# Side-chain replacements in a minibinder against a Bacteroidota HPt protein

The target was an HPt domain-containing protein from Bacteroidota, possibly represented here by a single domain. Its binding site was mostly helical, a hydrophobic surface bordered by polar and charged residues.

Target sequence: MDYKFINTEYLDSVSAGDTGIIRELVDMFRNQVSEISDEMKTLLGKKDYNSLGLLAHKAKSSVLIMGMTELGTLLKTFELQAKEGIEPEKYESYIERFAHDTGEAVKELDDLVNNRLMNQ

Starting minibinder, 92 residues: NIHAKKAKKLLEKLMAKSNEVSPKAERLINMFSMPVQLVLVLTEEGRLTPKKKRKLFKLIKSSYEKLYKEAKKEPEISLEDLKELYENVMNI

In silico complex, binder last:
Amino acid sequence: MDYKFINTEYLDSVSAGDTGIIRELVDMFRNQVSEISDEMKTLLGKKDYNSLGLLAHKAKSSVLIMGMTELGTLLKTFELQAKEGIEPEKYESYIERFAHDTGEAVKELDDLVNNRLMNQ
Amino acid sequence: NIHAKKAKKLLEKLMAKSNEVSPKAERLINMFSMPVQLVLVLTEEGRLTPKKKRKLFKLIKSSYEKLYKEAKKEPEISLEDLKELYENVMNI
């Protein structure tokens, strides 16, 4: 199954193909990215750029597990820029891209879980 | 759960180091941290069943062994902290 936003290679490797574990990982990811997105908006509004950089690092780790390499690269850039306060006019667009791409990834992960459960 | 609280702090410390290590070590940190995070979340929510615990601990043990071998090459990773993290997880 070719997905646009996720790559299941890491997920399959870590879960050893256990659908129950995969479902729990997807639920954990959904909650994490929702919380991160909300906190990014808060920190941007406070102009707390150092904390925003630390949060972008956490976001990068979460999305790389789902094979979202392009978003991971963007989040690396975001982390490094935010830690130095460089080009802050771009940060809202990084946050919007994070929210959009992770929202689409969650839809793909839900489809993955549904397909795995139907084929068991 | 005191083991879960200690593991959570040590895991956050480990994951913060992922920018400062080789790409191979970073990959192994991520592979180890994912099942550990799941154990911590399920424990906090009271949903860590014995069946899920057994499956996750097997995955954690395998990923820990690979990470520990690679961490010997990484001055930024405290082997003592990594071992303490693993021991606390396995005592949950």

Binder helix 2 lay across target Val14, Leu25, Met28 and Ile65. Helix 1 and the following loop met target His57, Lys60 and Glu79, while helix 3 and the preceding loop faced target Asp18, Ile21 and Glu24.

All structures here were computed models, and every binding outcome was a prediction drawn from them. Each mutant was built on the best design so far, the template, and compared with it.

## p.Val41Arg and p.Arg47Lys

As I read the prediction, p.Val41Arg with p.Arg47Lys was a non-event for binding. Binder Arg41 rested against target Met28 as valine had, presumably through its aliphatic stem. In the binder loop, Lys47 did not maintain arginine's salt bridge to target Glu24, though keeping a positive charge nearby may have sufficed. The starting design remained the template.

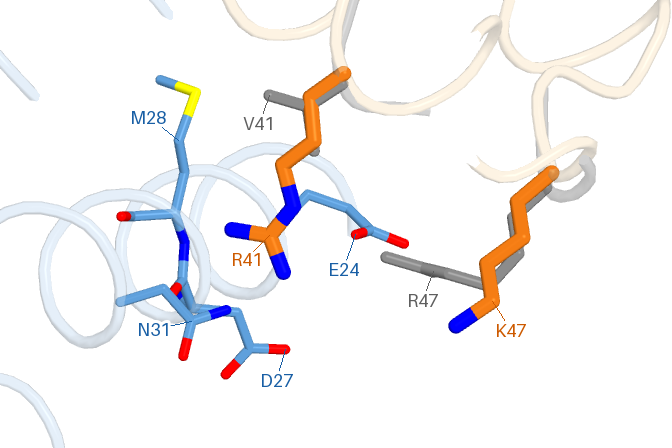
The p.Val41Arg and p.Arg47Lys replacements, old side chains gray and new ones orange, with target Glu24, Asp27, Met28 and Asn31 in blue. In every panel, a dashed line is a polar contact in that particular model; the description keeps to bonds found in a majority of the models.

## p.Gln37Pro

For p.Gln37Pro, the predicted consequence for complex formation was a loss. Proline still touched target Met28 but gave up glutamine's hydrogen bond to target Gln32. Lacking a backbone NH, it may also have strained binder helix 2. Glutamine stayed.

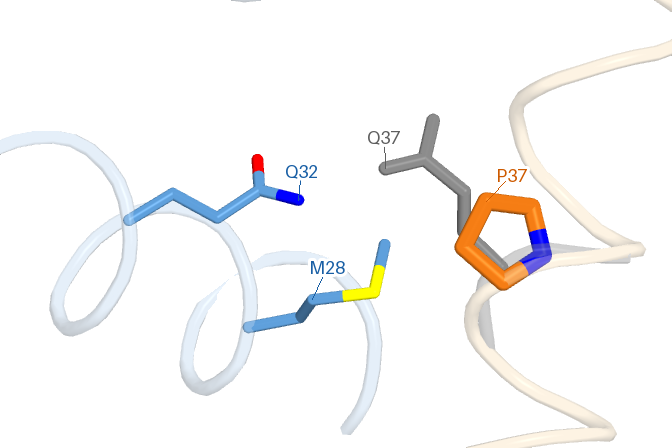
The p.Gln37Pro replacement with target Met28 and Gln32.

## p.Ser18Thr

Under p.Ser18Thr, the computed affinity moved upward, and this mutant became the template. The contacts did not explain why. Serine in binder helix 1 had hydrogen-bonded to target His57, whereas threonine only grazed target His57 and Lys60, and binder Asn19 stopped packing against that histidine.

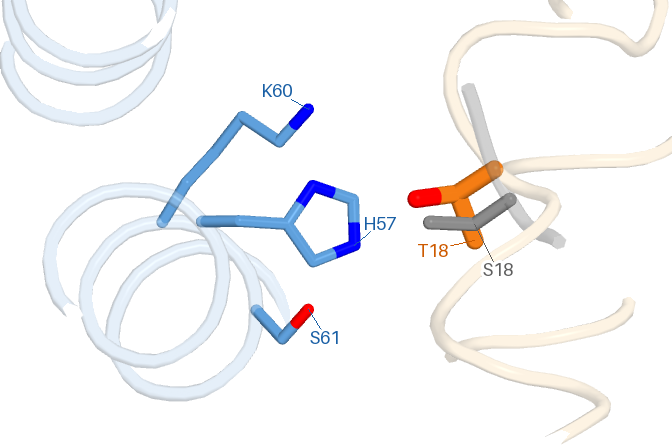
The p.Ser18Thr replacement with target His57, Lys60 and Ser61.

## p.Met15Leu

When p.Met15Leu was modeled, the stability of the complex was essentially unaffected. This helix 1 position hydrogen-bonded to target His57 through its backbone, which leucine supplied just as methionine had. The template was unchanged.

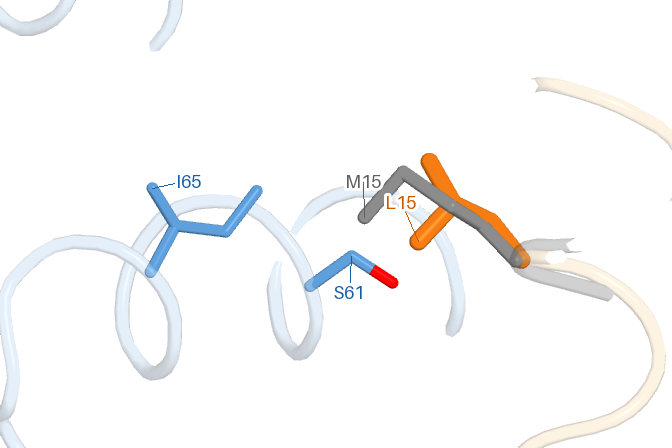
The p.Met15Leu replacement with target Ser61 and Ile65.

## p.Asn30Ile and p.Arg47Glu

Against the template, p.Asn30Ile with p.Arg47Glu was predicted to lose on binding. In binder helix 2, Ile30 packed against target Leu64 and Ile65, which asparagine had only brushed. However, binder Glu47 could not keep the salt bridge to target Glu24, and binder Lys52 lost its packing there. I suspect the charge reversal outweighed the added hydrophobic contact, though the two were not separated. Neither was kept.

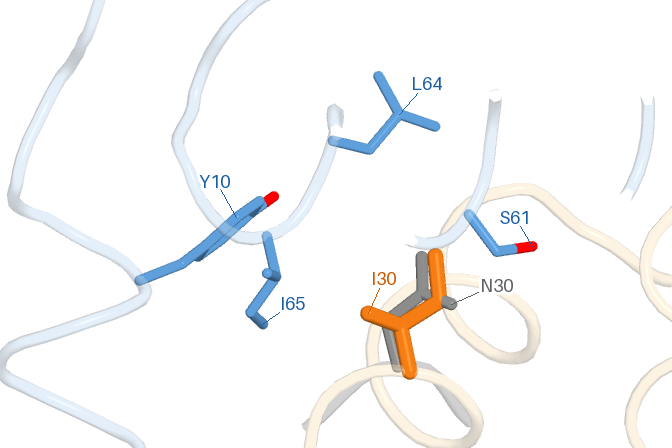
The p.Asn30Ile replacement with target Tyr10, Ser61, Leu64 and Ile65.

## p.Asn30Phe and p.Met34Phe

To my eye, p.Asn30Phe with p.Met34Phe made no real difference to predicted binding. Binder Phe30 settled against target Ser61 and Leu64. Binder Phe34 kept methionine's contact with target Ile65 but traded target Val14 and Leu25 for Ser61 and Ser62. Helix 2 also picked up packing around target Tyr10, Ser13 and Val14. Gains and losses may have canceled, and the template stood.

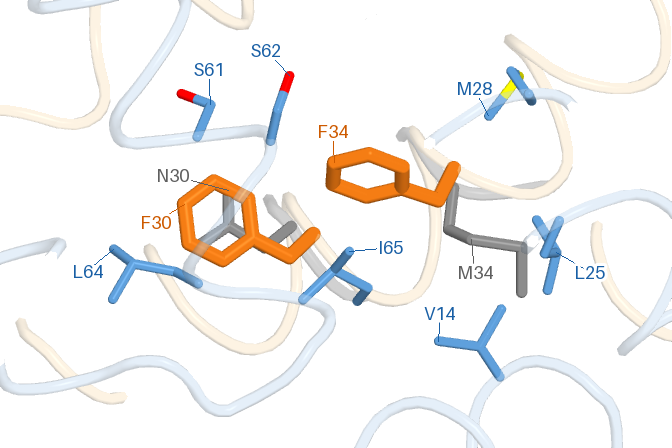
The p.Asn30Phe and p.Met34Phe replacements with target Val14, Leu25, Ser61, Ser62, Leu64 and Ile65.

## p.Ala16Tyr and p.Gln37Thr

Together, p.Ala16Tyr and p.Gln37Thr came at a predicted cost to complex formation. In binder helix 1, Tyr16 made only glancing contact, much like alanine. Binder Thr37 stayed against target Met28 but lost the hydrogen bond to target Gln32, probably being too short. Proline had lost the same bond, which made it the likelier cause. Both replacements were dropped.

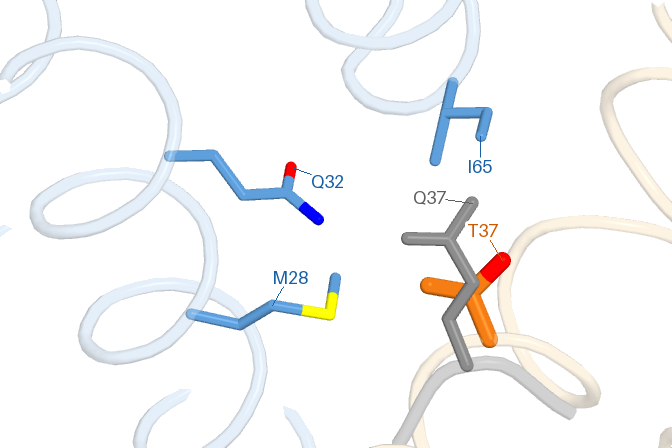
The p.Gln37Thr replacement with target Met28, Gln32 and Ile65.

## p.Ala16His and p.Val41Phe

Under p.Ala16His and p.Val41Phe, the expected affinity moved downward. Binder His16 hardly reached target Leu54 and His57, and binder Phe41 kept valine's contact with target Met28. Binder Met31 even gained packing against target Ser13, and binder Arg47 a salt bridge to target Asp27. The contacts left the decline unexplained, and the pair was set aside.

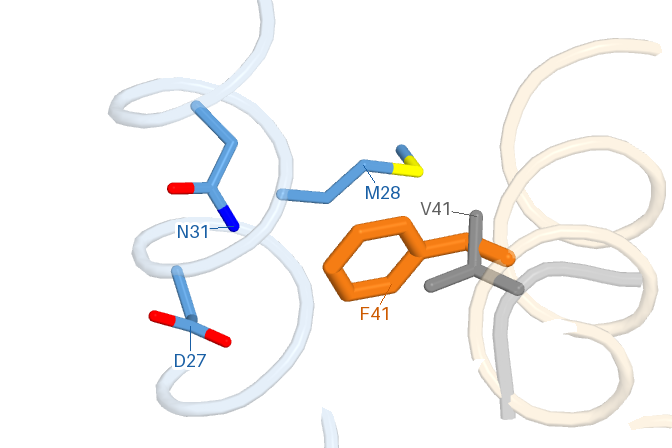
The p.Val41Phe replacement with target Asp27, Met28 and Asn31.

## p.Met31Ile and p.Gln37Ile

When p.Met31Ile and p.Gln37Ile were modeled, the complex was destabilized. Binder Ile31 lost methionine's hold on target Val14 and only skimmed target Ile65. Binder Ile37 still met target Met28 but had no polar group for target Gln32, and binder Val41 came away from that methionine. Either helix 2 replacement could have been responsible, and neither was retained.

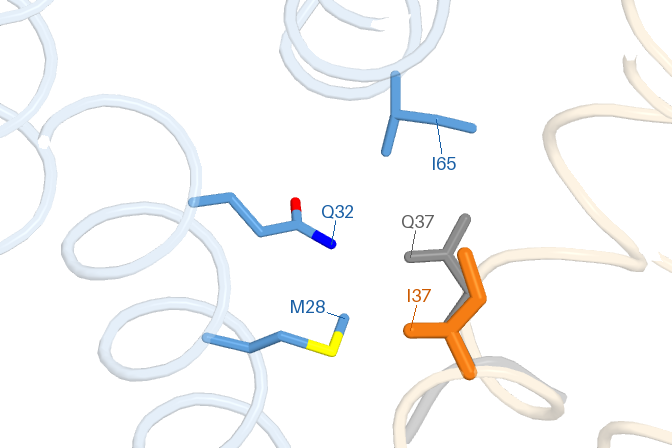
The p.Gln37Ile replacement with target Met28, Gln32 and Ile65.

## p.Asn30Asp and p.Met31Ser

Against the template, p.Asn30Asp with p.Met31Ser lost on predicted binding. Binder Asp30 remained loosely engaged but brought a charge beside the hydrophobic target Leu64 and Ile65. Binder Ser31 exchanged packing against target Val14 for hydrogen bonding to target Tyr10. Because such bonds compete with water, they may have been poor compensation for lost nonpolar contact. The template stayed.

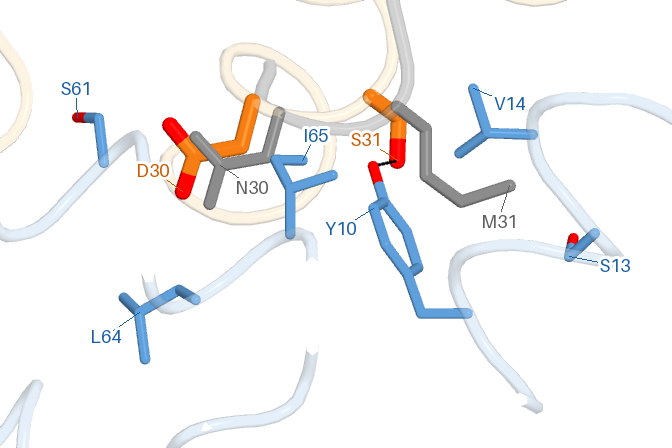
The p.Asn30Asp and p.Met31Ser replacements with target Tyr10, Val14, Leu64 and Ile65.

## p.Leu42Glu

As I read the model, p.Leu42Glu was a predicted loss for binding. Leucine in binder helix 2 had leaned against target Glu24. Glutamate put a like charge beside that residue, and the salt bridge from binder Arg47 disappeared. With only one replacement involved, repulsion was the natural inference. Leucine was retained.

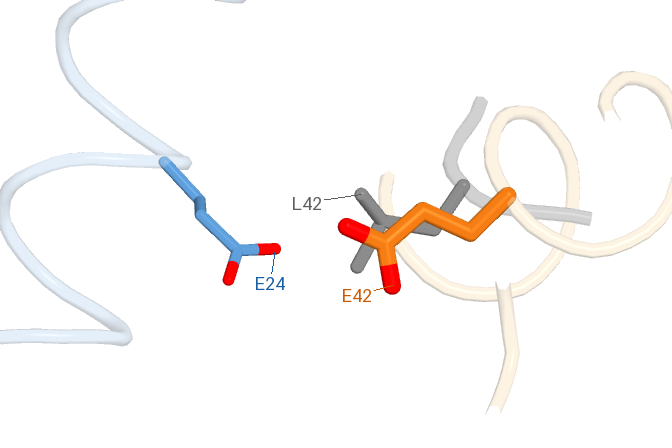
The p.Leu42Glu replacement with target Glu24.

## p.Glu26Asp and p.Arg47Tyr

For p.Glu26Asp with p.Arg47Tyr, the computed consequence for complex formation was a large loss. In binder helix 2, the shorter Asp26 gave up faint contacts with target Lys60 and Leu64, while the neutral binder Tyr47 forfeited the salt bridge to target Glu24. The binder shifted on the site, its Leu59 moving from target Ser15 to Val14. The missing positive charge seemed the stronger suspect, but neither replacement was isolated, and both were discarded.

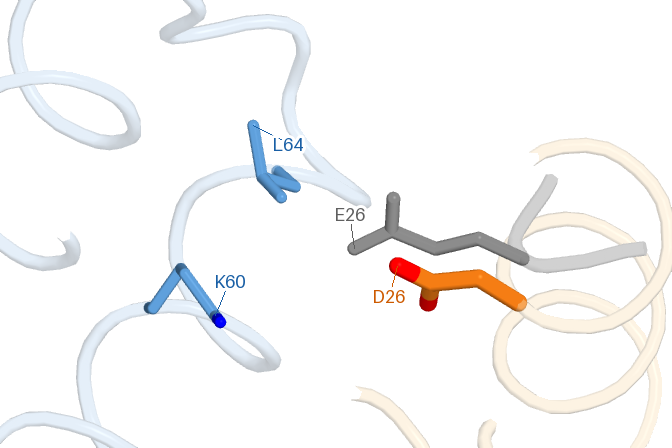
The p.Glu26Asp replacement with target Lys60 and Leu64.

## p.Ala16Arg

Under p.Ala16Arg, the predicted affinity hardly moved. Arginine, like alanine, only brushed target His57, and the template was kept. This tolerance suggested, without proving, that the earlier mutants carrying binder Tyr16 or His16 had suffered mainly from their accompanying replacements.

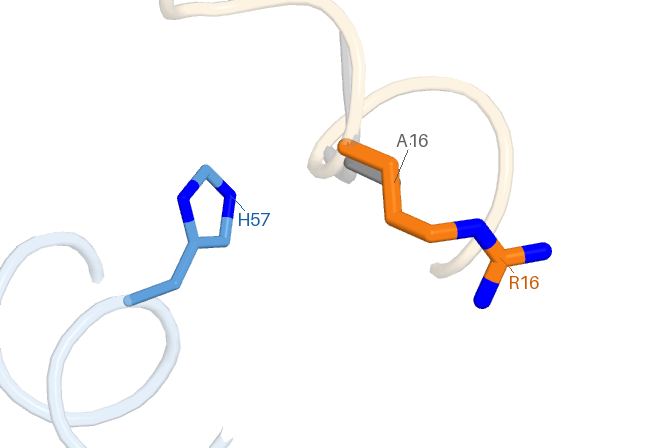
The p.Ala16Arg replacement with target His57.

## p.Pro35Leu and p.Leu40Phe

When p.Pro35Leu and p.Leu40Phe were modeled, the complex was stabilized, and both entered the template. Binder Leu35 packed against target Val14, where proline had made no lasting contact, while binder position 40 stayed disengaged with either side chain. Elsewhere, binder Arg27, Asn30 and Leu59 gained packing against target Tyr10, Ser61 and Ile21, respectively. Leucine plausibly added hydrophobic surface and made helix 2 more regular, but an indirect contribution from the phenylalanine could not be excluded.

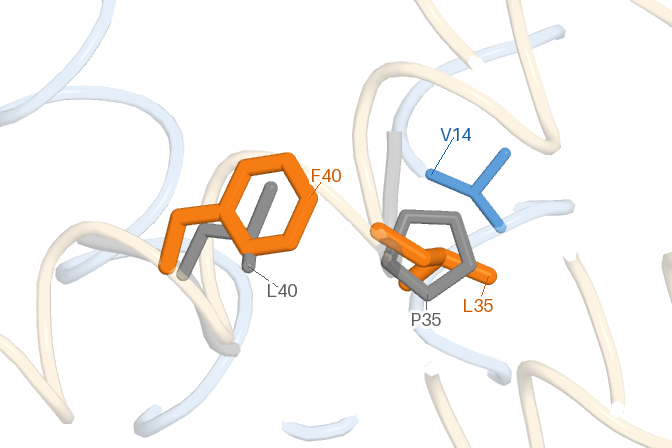
The p.Pro35Leu and p.Leu40Phe replacements with target Val14.

## p.Met31His and p.Gln37Met

Against the new template, p.Met31His with p.Gln37Met was expected to lose on binding. Binder His31 preserved the contact with target Val14, and binder Met37 that with target Met28, which binder Met34 now also reached. Missing once again was the hydrogen bond to target Gln32, suggesting that glutamine's length was insufficient without its amide. Neither replacement went forward.

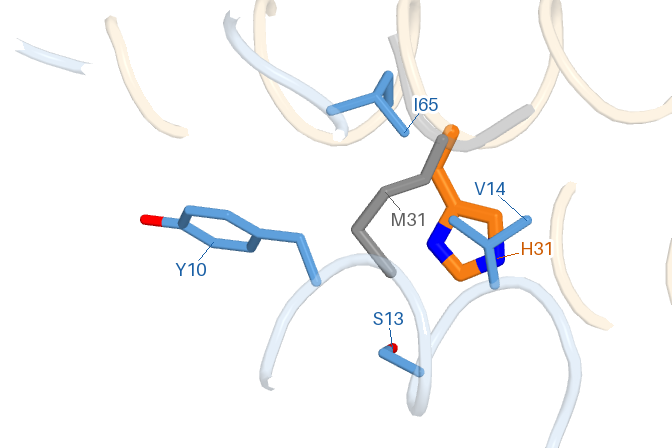
The p.Met31His replacement with target Tyr10, Ser13, Val14 and Ile65.

## p.Arg47Leu and p.Leu59Ile

The way I saw it, p.Arg47Leu with p.Leu59Ile was a heavy loss for predicted binding. In binder helix 3, Ile59 kept target Ile21 and exchanged target Ser15 for Ala16, a modest rearrangement. Binder Leu47 offered target Glu24 neither charge nor contact, and new packing elsewhere did not compensate. The parallel with the tyrosine mutant pointed to the lost charge, although isoleucine may have contributed. The template held.

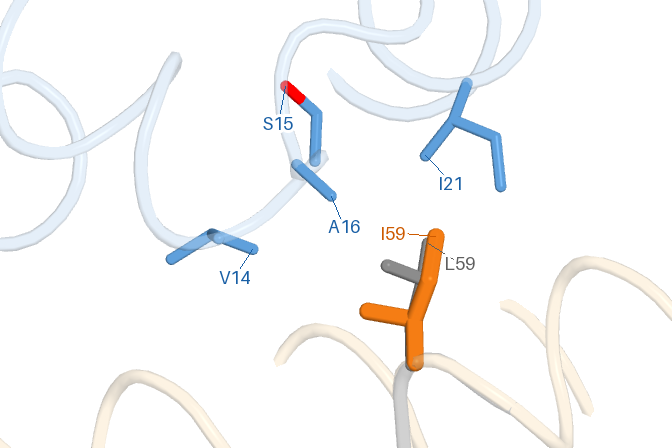
The p.Leu59Ile replacement with target Val14, Ser15, Ala16 and Ile21.

## p.Met34Tyr and p.Leu38Tyr

The modeled effect of p.Met34Tyr with p.Leu38Tyr on complex formation was a loss. Both helix 2 positions kept their packing partners. Binder Tyr34 added contact with target Met28 and hydrogen bonds to the backbone of target Leu25 and Phe29, while binder Tyr38 hydrogen-bonded to target Glu24. These richer contacts did not account for the result; crowding or the cost of burying hydroxyls might have. Neither tyrosine was kept.

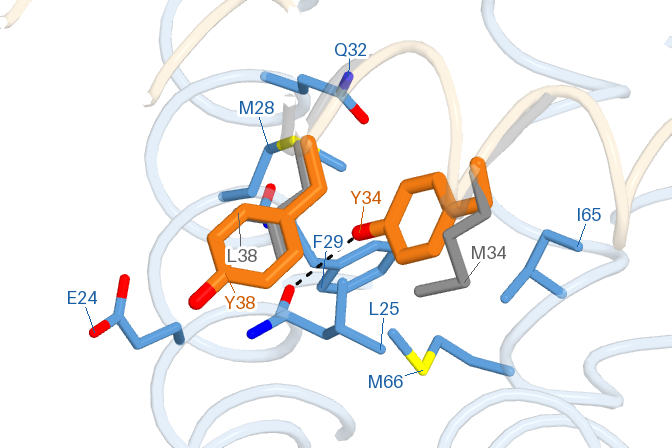
The p.Met34Tyr and p.Leu38Tyr replacements with target Glu24, Leu25, Met28, Phe29, Ile65 and Met66.

## The final design and what the target favored

The best design carried p.Ser18Thr, p.Pro35Leu and p.Leu40Phe. It was predicted to bind far better than the start, with a confidently modeled interface.

Final sequence: NIHAKKAKKLLEKLMAKTNEVSPKAERLINMFSMLVQLVFVLTEEGRLTPKKKRKLFKLIKSSYEKLYKEAKKEPEISLEDLKELYENVMNI

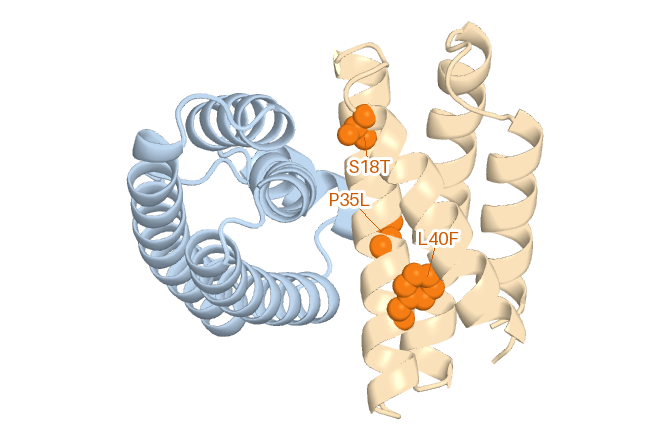
The whole final complex, target pale blue and binder pale orange, with side chains that differ from the start as orange spheres.

The predictions favored a largely aliphatic face on binder helix 2: Met31 and Leu35 against target Val14, Met34 against target Leu25, Ile65 and Met66, and Leu38 and Val41 against target Met28. Binder Leu56 and Leu59 extended this surface over target Ile21. Mutants with phenylalanine or tyrosine at binder positions 34, 38 or 41 tied at best, though each carried a second replacement.

Around that face, the models favored specific polar partners. Every mutant that replaced binder Gln37 lost its hydrogen bond to target Gln32 and fared worse. Threonine was preferred to serine at binder position 18, and in the final model it hydrogen-bonded to target His57, as did the backbone of binder Met15. Binder Asn19 bonded to target Lys60 and Glu79.

The target's acidic edge appeared to want positive charge, with binder Arg47 and Lys52 facing target Glu24 and binder Lys55 facing target Asp18. Among the paired replacements at binder position 47, only the lysine mutant held its ground. The predictions argued against placing acids near target Glu24, removing the charge at binder position 47, putting proline in the contacting stretch of helix 2, or trading hydrophobic packing for extra hydrogen bonds.